The target is 7,8-dihydroneopterin aldolase from a Tissierellia bacterium.

Target sequence: MTKLLIEDLEVYGYHGVYDFEKTKGQPFVLNCQVKLKDQGDIADDLADTISYVDVLDTLVEGFSQTAYDLVEYAAQEICRQILALDDRIEEVCLRIMKTDPPVEARLSGLGVEVCRSSI

Starting minibinder sequence: GVEDLLAILRDNPDYEWHYRVIRRSLERGSMTPEEAVDVIRAMLAAPSPEEAHRAYVSLARRIRRSR

Here is the predicted structure of the unmutated complex.
């Protein structure tokens, strides 16, 4: 079983229901796991791997192109886009964390994790 | 130079995040000073912070793809 891992990707976004989130934006951290379908042994060939640059671009651009009220919805749409990159992708899990959330609480972040499967 | 543009970015609260990311990219060598100048100029030319961010994302993608 092969997973492509993208850990602690720092992005900036305008998602959220508050006006300041939509106008000022805030920092987010993304964590993404892309699980590949079982394909047995692979060759040392670029055609036998998924481009992590394509996944990175989808994460960054999908997160930046449209501001949503719900980060859950953003995660859902980005997972769908990543699944569409390659038929060999079985499952995508994306965690989106606000690292400086607008809450009166002492925490390191607040967010969601959404998984989508091609099955 | 790049340091003058970085100072402008550092001093703008809307771009504190972008300043840190670009500074780190320069330190790691994943972005050249010339690329950073282009990115910051495009950001400062944008009509809003959100448009500046999209300029950053677009140029960062181009840099990432050129490697």
């Amino acid at each position: 079983m092969t997973k492509l891992l993208i850990e602690d990707l720092e992005v900036y976004g305008y998602h959220g229901v508050y006006d300041f989130e939509k106008t000022k934006g805030q920092p987010f951290v993304l964590n993404c796991q892309v699980k590949l379908k079982d394909q047995g042994d692979i060759a040392d060939d670029l055609a036998d791997t998924i481009s992590y640059v394509d996944v990175l671009d989808t994460l960054v651009e999908g997160f930046s192109q449209t501001a949503y009220d719900l980060v859950e919805y953003a995660a859902q749409e980005i997972c769908r886009q990543i699944l569409a990159l390659d038929d060999r992708i079985e499952e995508v899990c994306l965690r989106i964390m606000k690292t400086d959330p607008p809450v009166e609480a002492r925490l390191s972040g607040l967010g969601v994790e959404v998984c989508r499967s091609s099955i | 130079g790049v340091e003058d543009l970085l100072a402008i970015l550092r001093d703008n609260p809307d771009y504190e995040w972008h300043y840190r990311v670009i500074r780190r990219s320069l330190e790691r060598g994943s972005m050249t000073p010339e690329e950073a100048v282009d990115v910051i100029r495009a950001m400062l030319a944008a009509p809003s912070p959100e448009e500046a961010h999209r300029a950053y994302v677009s140029l960062a993608r181009r840099i990432r793809r050129s490697r």

All structures and binding outcomes described here were computed, and none was measured.

## Arg54 to Lys

The first variant changed Arg54 to Lys in the binder's fourth helix, where the arginine hydrogen-bonded to the backbone of target Gln65. Predicted binding stayed about level with the reference, meaning the best design so far, here the starting one. The variant could not be placed reliably on the target, so whether lysine kept the bond was unknown. Arg54 was retained.

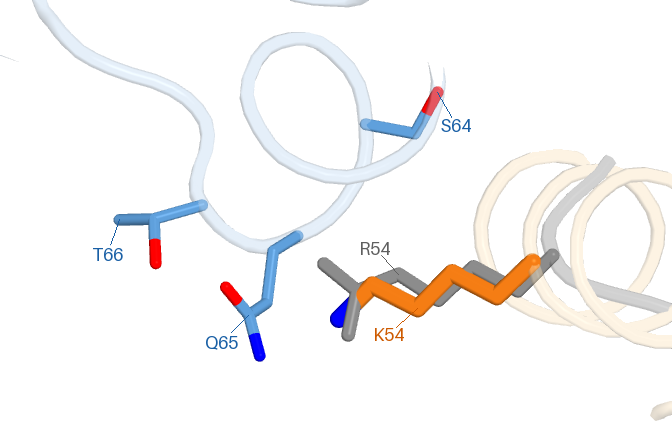
Arg54 to Lys near target Ser64, Gln65 and Thr66, with the old side chain in gray, the new one in orange and target residues in blue. These views use one predicted model apiece and draw its polar contacts as dashes; the text goes by what most predictions agree on, which may be fewer bonds.

## Glu50 to Pro

Binder Glu50, near the start of the fourth helix, lay against target Tyr14 and was changed to Pro. The modeling suggested that this loosened binding relative to the reference. No dependable bound structure emerged. Proline is often tolerated early in a helix, but its compact ring may have lacked the reach to cover Tyr14.

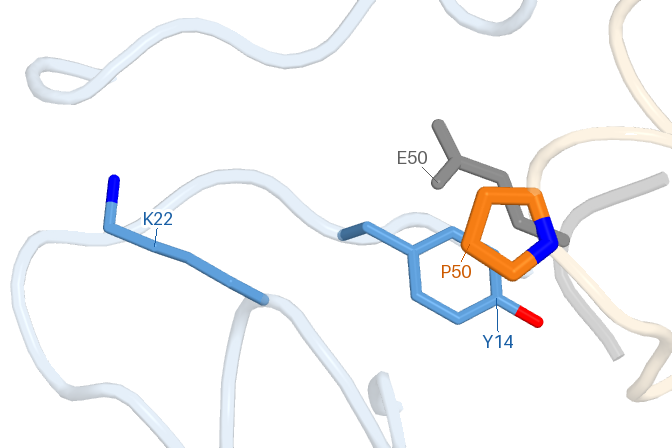
Glu50 to Pro, with target Tyr14 and Lys22.

## Trp17 to Phe

In the binder's second helix, Trp17 rested on the target strand formed by Glu10, Val11 and Tyr12. Against the reference, Trp17 to Phe was predicted to leave a poorer binder. Its position on the target was uncertain. Phenylalanine is aromatic but smaller than tryptophan, and probably covered less of the strand.

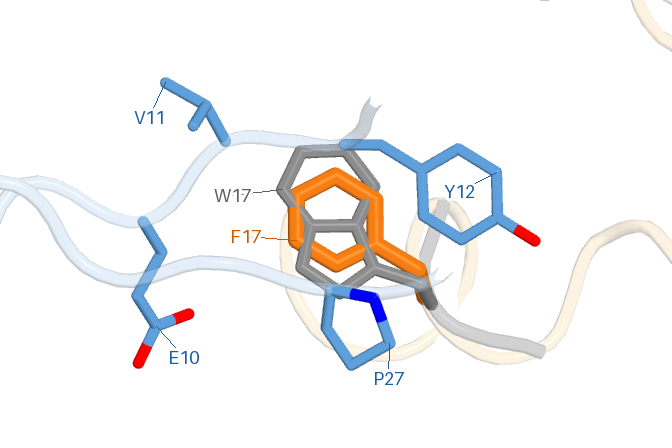
Trp17 to Phe, with target Glu10, Val11, Tyr12 and Pro27.

## His53 to Leu

This variant changed His53 to Leu in the fourth helix. The histidine packed against target Tyr12 and Tyr14 and hydrogen-bonded to Ser64 and the Tyr12 backbone. The variant was expected to bind more loosely than the reference, and its complex was unresolved. Leucine can pack against aromatic rings, but its side chain cannot hydrogen-bond, which may have left the Tyr12 backbone without a partner.

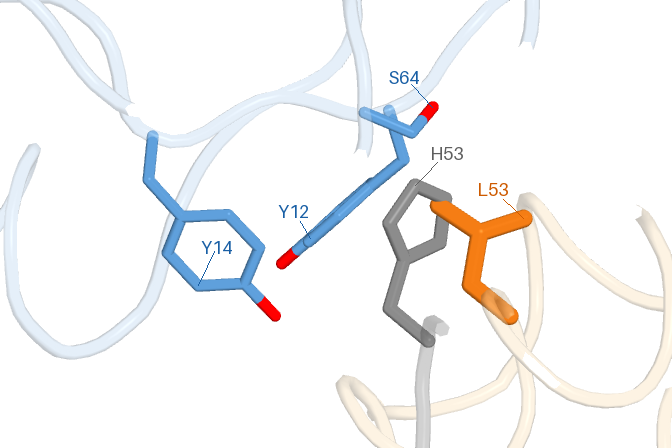
His53 to Leu, with target Tyr12, Tyr14 and Ser64.

## Arg65 to Lys

At the far end of the fourth helix, binder Arg65 touched target Val53 and formed salt bridges with Asp54 and Asp57. With Arg65 to Lys, predicted binding went down. The model gave no trustworthy arrangement to inspect. Since lysine kept the charge, the likely loss was arginine's broad guanidinium group, which is better suited to spanning neighboring carboxylates.

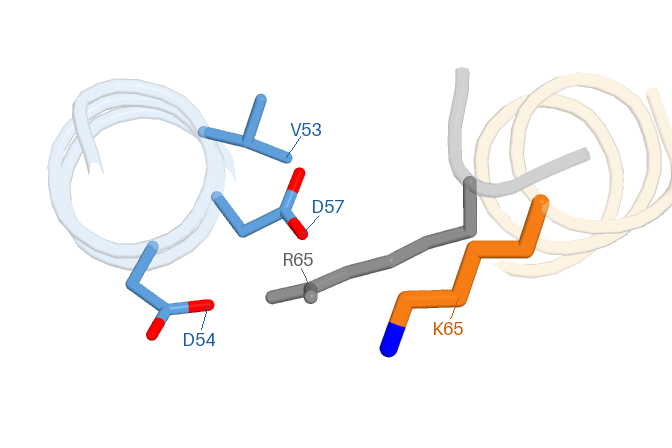
Arg65 to Lys, with target Val53, Asp54 and Asp57.

## Val21 to Leu

Val21, in the binder's second helix, only grazed target Glu10. The calculation suggested that Val21 to Leu weakened binding compared with the reference. The variant found no convincing placement, and so marginal an original contact did not explain the loss.

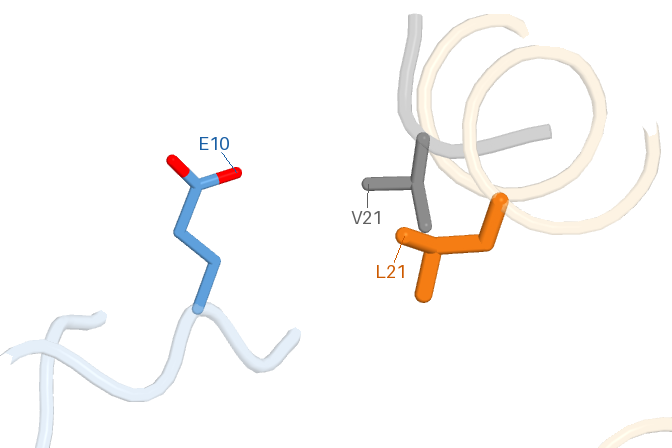
Val21 to Leu, with target Glu10.

## Glu50 to Asp

Glu50 to Asp shortened the binder side chain lying against target Tyr14 while keeping its negative charge. This was predicted to make a poorer binder than the reference, with no reliable model of the complex. As with proline, a shorter side chain may have been unable to maintain the packing on the tyrosine.

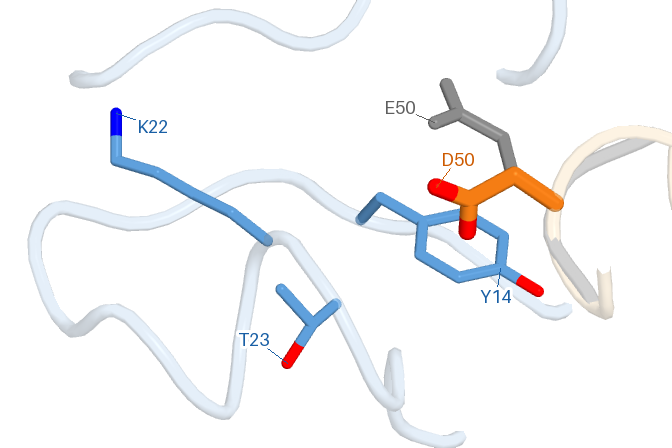
Glu50 to Asp, laid onto the earlier design's pose, with target Tyr14, Lys22 and Thr23.

## His53 to Val

Binder His53, with its packing on target Tyr12 and Tyr14 and its bonds to Ser64 and the Tyr12 backbone, was next changed to Val. The variant was computed to hold the target more loosely than the reference. How it would sit remained unclear. Both hydrophobic replacements had now fared worse, suggesting that the site needed a polar group as well as packing.

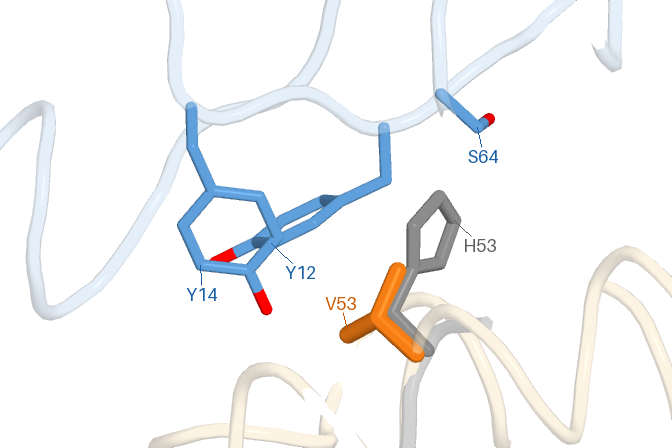
His53 to Val, laid onto the earlier design's pose, with target Tyr12, Tyr14 and Ser64.

## Arg65 to Trp

Arg65 to Trp put a large aromatic ring where the binder's arginine had met target Val53, Asp54 and Asp57. Predicted binding fell, and no credible bound structure was obtained. Tryptophan might cover a valine but cannot form salt bridges. Together with the lysine result, this suggested that the acidic patch favored both the charge and the shape of arginine.

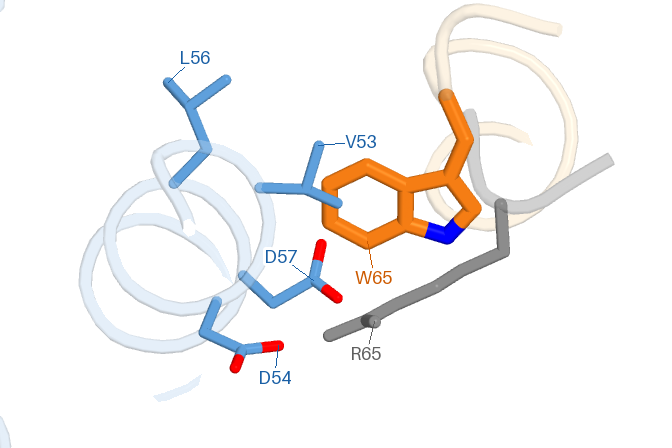
Arg65 to Trp, laid onto the earlier design's pose, with target Val53, Asp54, Leu56 and Asp57.

## Asp14 to Gly

Asp14, in a binder loop, made only glancing contact with target Lys24. The modeled complex suggested that Asp14 to Gly left binding essentially unchanged from the reference. The glycine just brushed target Tyr12, and binder Arg54 gained packing against target Gln65. The loop position appeared too peripheral to matter much, and the mutation was not kept.

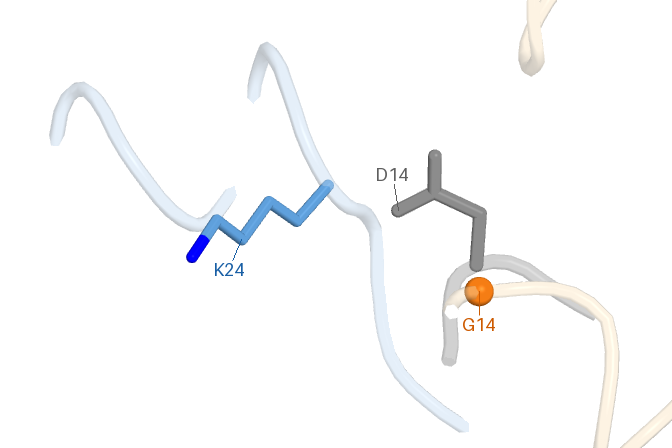
Asp14 to Gly, with target Lys24.

## Val57 to Gln

Val57, midway along the binder's fourth helix, sat against Val60, Glu61 and Ser64 of a target helix. Val57 to Gln was predicted to leave the binder about as good as the reference. Glutamine still packed on Val60 and hydrogen-bonded to Ser64, but it lost the Glu61 contact, and binder His53 lost its own bond to Ser64. Gains and losses plausibly canceled, and Val57 stayed.

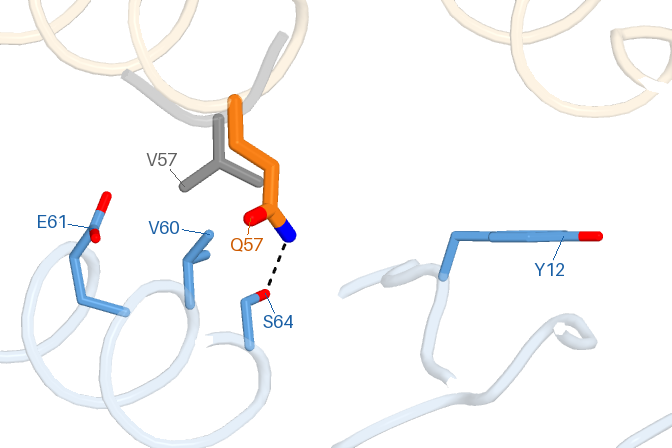
Val57 to Gln, with target Tyr12, Val60, Glu61 and Ser64.

## Glu50 to Gln

Glu50 to Gln removed the charge from the binder side chain packed against target Tyr14 without changing its length. The variant was predicted to bind more tightly and became the reference. Glutamine kept the Tyr14 contact and added hydrogen bonds to the backbone of target Lys22 and Thr23. An amide can donate to backbone carbonyls, as a charged carboxylate cannot. That ability, with a reach that Pro and Asp lacked, probably accounted for the gain.

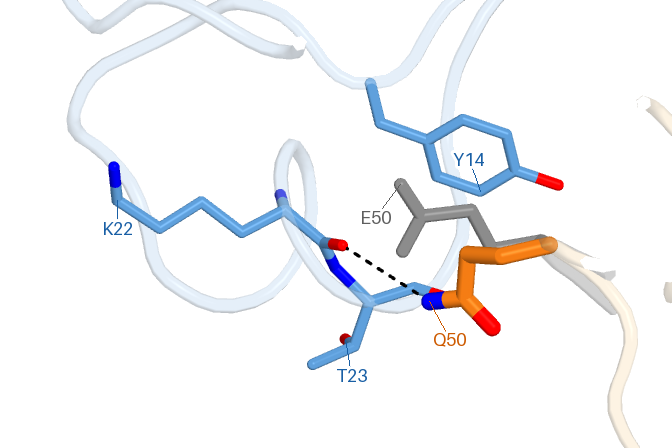
Glu50 to Gln, with target Tyr14, Lys22 and Thr23.

## His53 to Asn

With Gln50 in place, binder His53 was changed to Asn. The histidine still packed on target Tyr12 and Tyr14 and bonded to Ser64 and the Tyr12 backbone. Predicted binding went up, and this variant became the reference.

Asparagine preserved the backbone bond and the packing on both tyrosines but gave up the bond to Ser64, which was apparently dispensable. Its small, flat amide can mimic part of a histidine ring and supplies the polar group missing from Leu and Val. It may have fitted the site more comfortably, although the contacts alone did not show why it surpassed histidine.

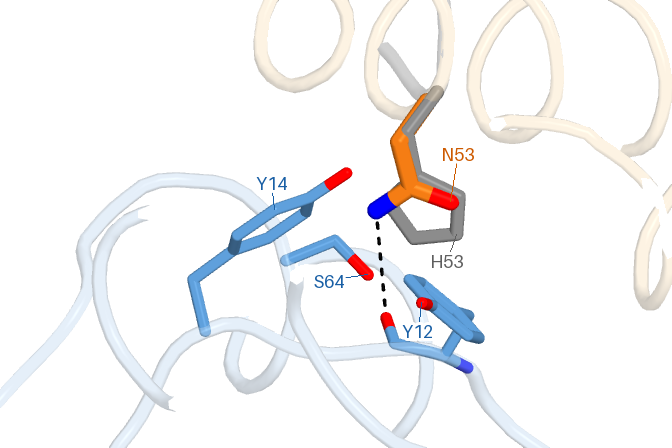
His53 to Asn, with target Tyr12, Tyr14 and Ser64.

## Arg54 to Lys with Gln50 and Asn53

Arg54 to Lys was tried again in the updated binder, where the arginine still bonded to the backbone of target Gln65. The modeled complex suggested no real change in binding from the reference. This time the contacts could be read: lysine kept the backbone bond and also packed against Gln65. Either long, basic donor seemed adequate here, unlike at binder position 65. Arg54 was again retained.

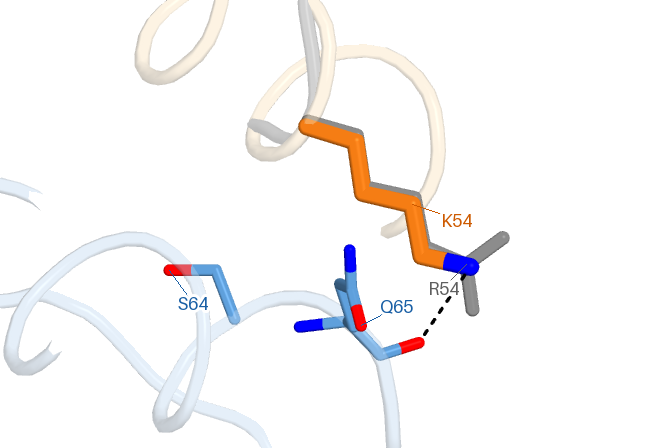
Arg54 to Lys, with target Ser64 and Gln65.

## Arg61 to Val

Arg61, in the binder's fourth helix, packed against target Asp57 and Glu61 and formed salt bridges with both. Arg61 to Val was predicted to yield a better binder than the reference, and it was carried forward.

Valine kept the packing on both residues without the salt bridges, while binder Arg54 gained packing on target Ser64 and Gln65. Exposed salt bridges can contribute little once the costs of displacing water and fixing a flexible side chain are paid, and binder Arg64 and Arg65 already paired with target Asp57. The smaller residue may also have let the helix settle more snugly.

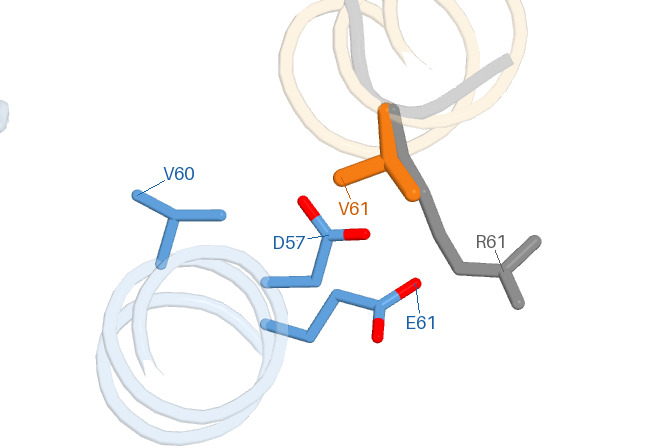
Arg61 to Val, with target Asp57, Val60 and Glu61.

## Arg64 to Phe

In the new reference, Arg64 of the binder's fourth helix packed on target Val53 and Leu56 and formed a salt bridge with Asp57. With Arg64 to Phe, the binder was expected to bind far more loosely.

Phenylalanine retained the hydrophobic contacts but lost the salt bridge, and binder Arg54 lost its bond to the target's Gln65 backbone. Arginine probably suited this mixed surface because its aliphatic stem could pack while its tip paired with the acid. That pairing may have mattered more with Arg61 gone. Arg64 stayed.

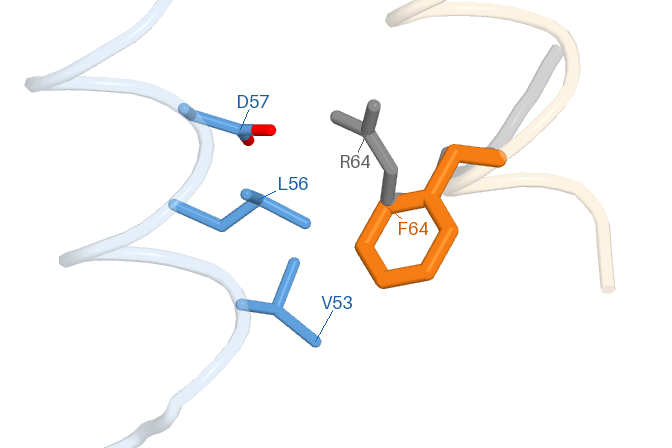
Arg64 to Phe, with target Val53, Leu56 and Asp57.

## Asn53 to Thr

Binder Asn53, which bonded to the target's Tyr12 backbone and packed on Tyr12 and Tyr14, was changed to Thr. Predicted binding dropped below that of the reference. Threonine packed on Tyr14 and hydrogen-bonded to it, but lost all contact with Tyr12. Polarity alone was apparently insufficient: His and Asn could reach the Tyr12 backbone, whereas the shorter, branched threonine did not.

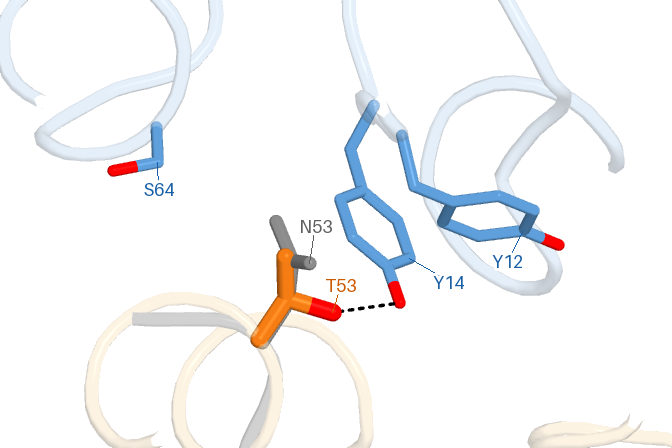
Asn53 to Thr, with target Tyr12, Tyr14 and Ser64.

## What the predictions favor

The best design combined Glu50 to Gln, His53 to Asn and Arg61 to Val. It was predicted to bind far better than the starting design, with a confidently modeled interface.

Final sequence: GVEDLLAILRDNPDYEWHYRVIRRSLERGSMTPEEAVDVIRAMLAAPSPQEANRAYVSLAVRIRRSR

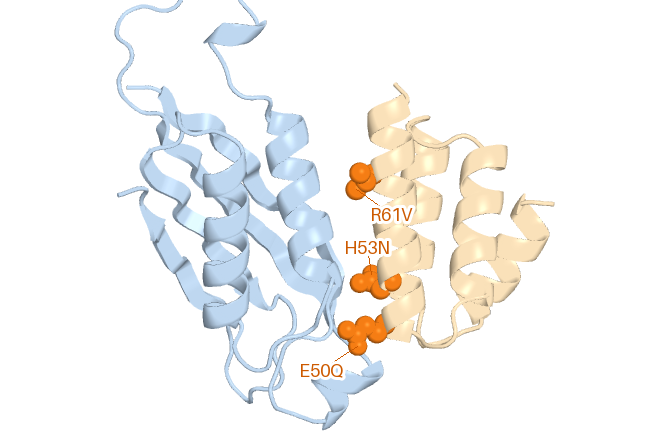
The whole final complex, with the target in pale blue, the binder in pale orange and the side chains that differ from the start as orange spheres.

Around the target's strand and Tyr14 loop, the predictions favored broad packing and well-placed neutral donors. Binder Trp17 covered target Glu10 to Tyr12, supported by His18 on Tyr12 and an Arg24 salt bridge to Glu10, while the backbone of binder Pro49 bonded to target Tyr14. Position 53 needed a donor that could reach the Tyr12 backbone while packing on both tyrosines, and Asn did best. Position 50 favored Gln, although its bonds to target Lys22 and Thr23 were absent from the final model, which left their importance uncertain.

Along the target's helix, the predictions accepted Arg or Lys at binder position 54 and Val or Gln at 57, and preferred a compact Val to Arg at 61. They favored arginine at both 64 and 65, facing target Asp57 and, for Arg65, Asp54 as well.

The changes to avoid, by these predictions, were a smaller ring at binder position 17, Leu at 21, short side chains at 50, hydrophobic or beta-branched residues at 53, Lys or Trp at 65 and, above all, Phe in place of Arg64.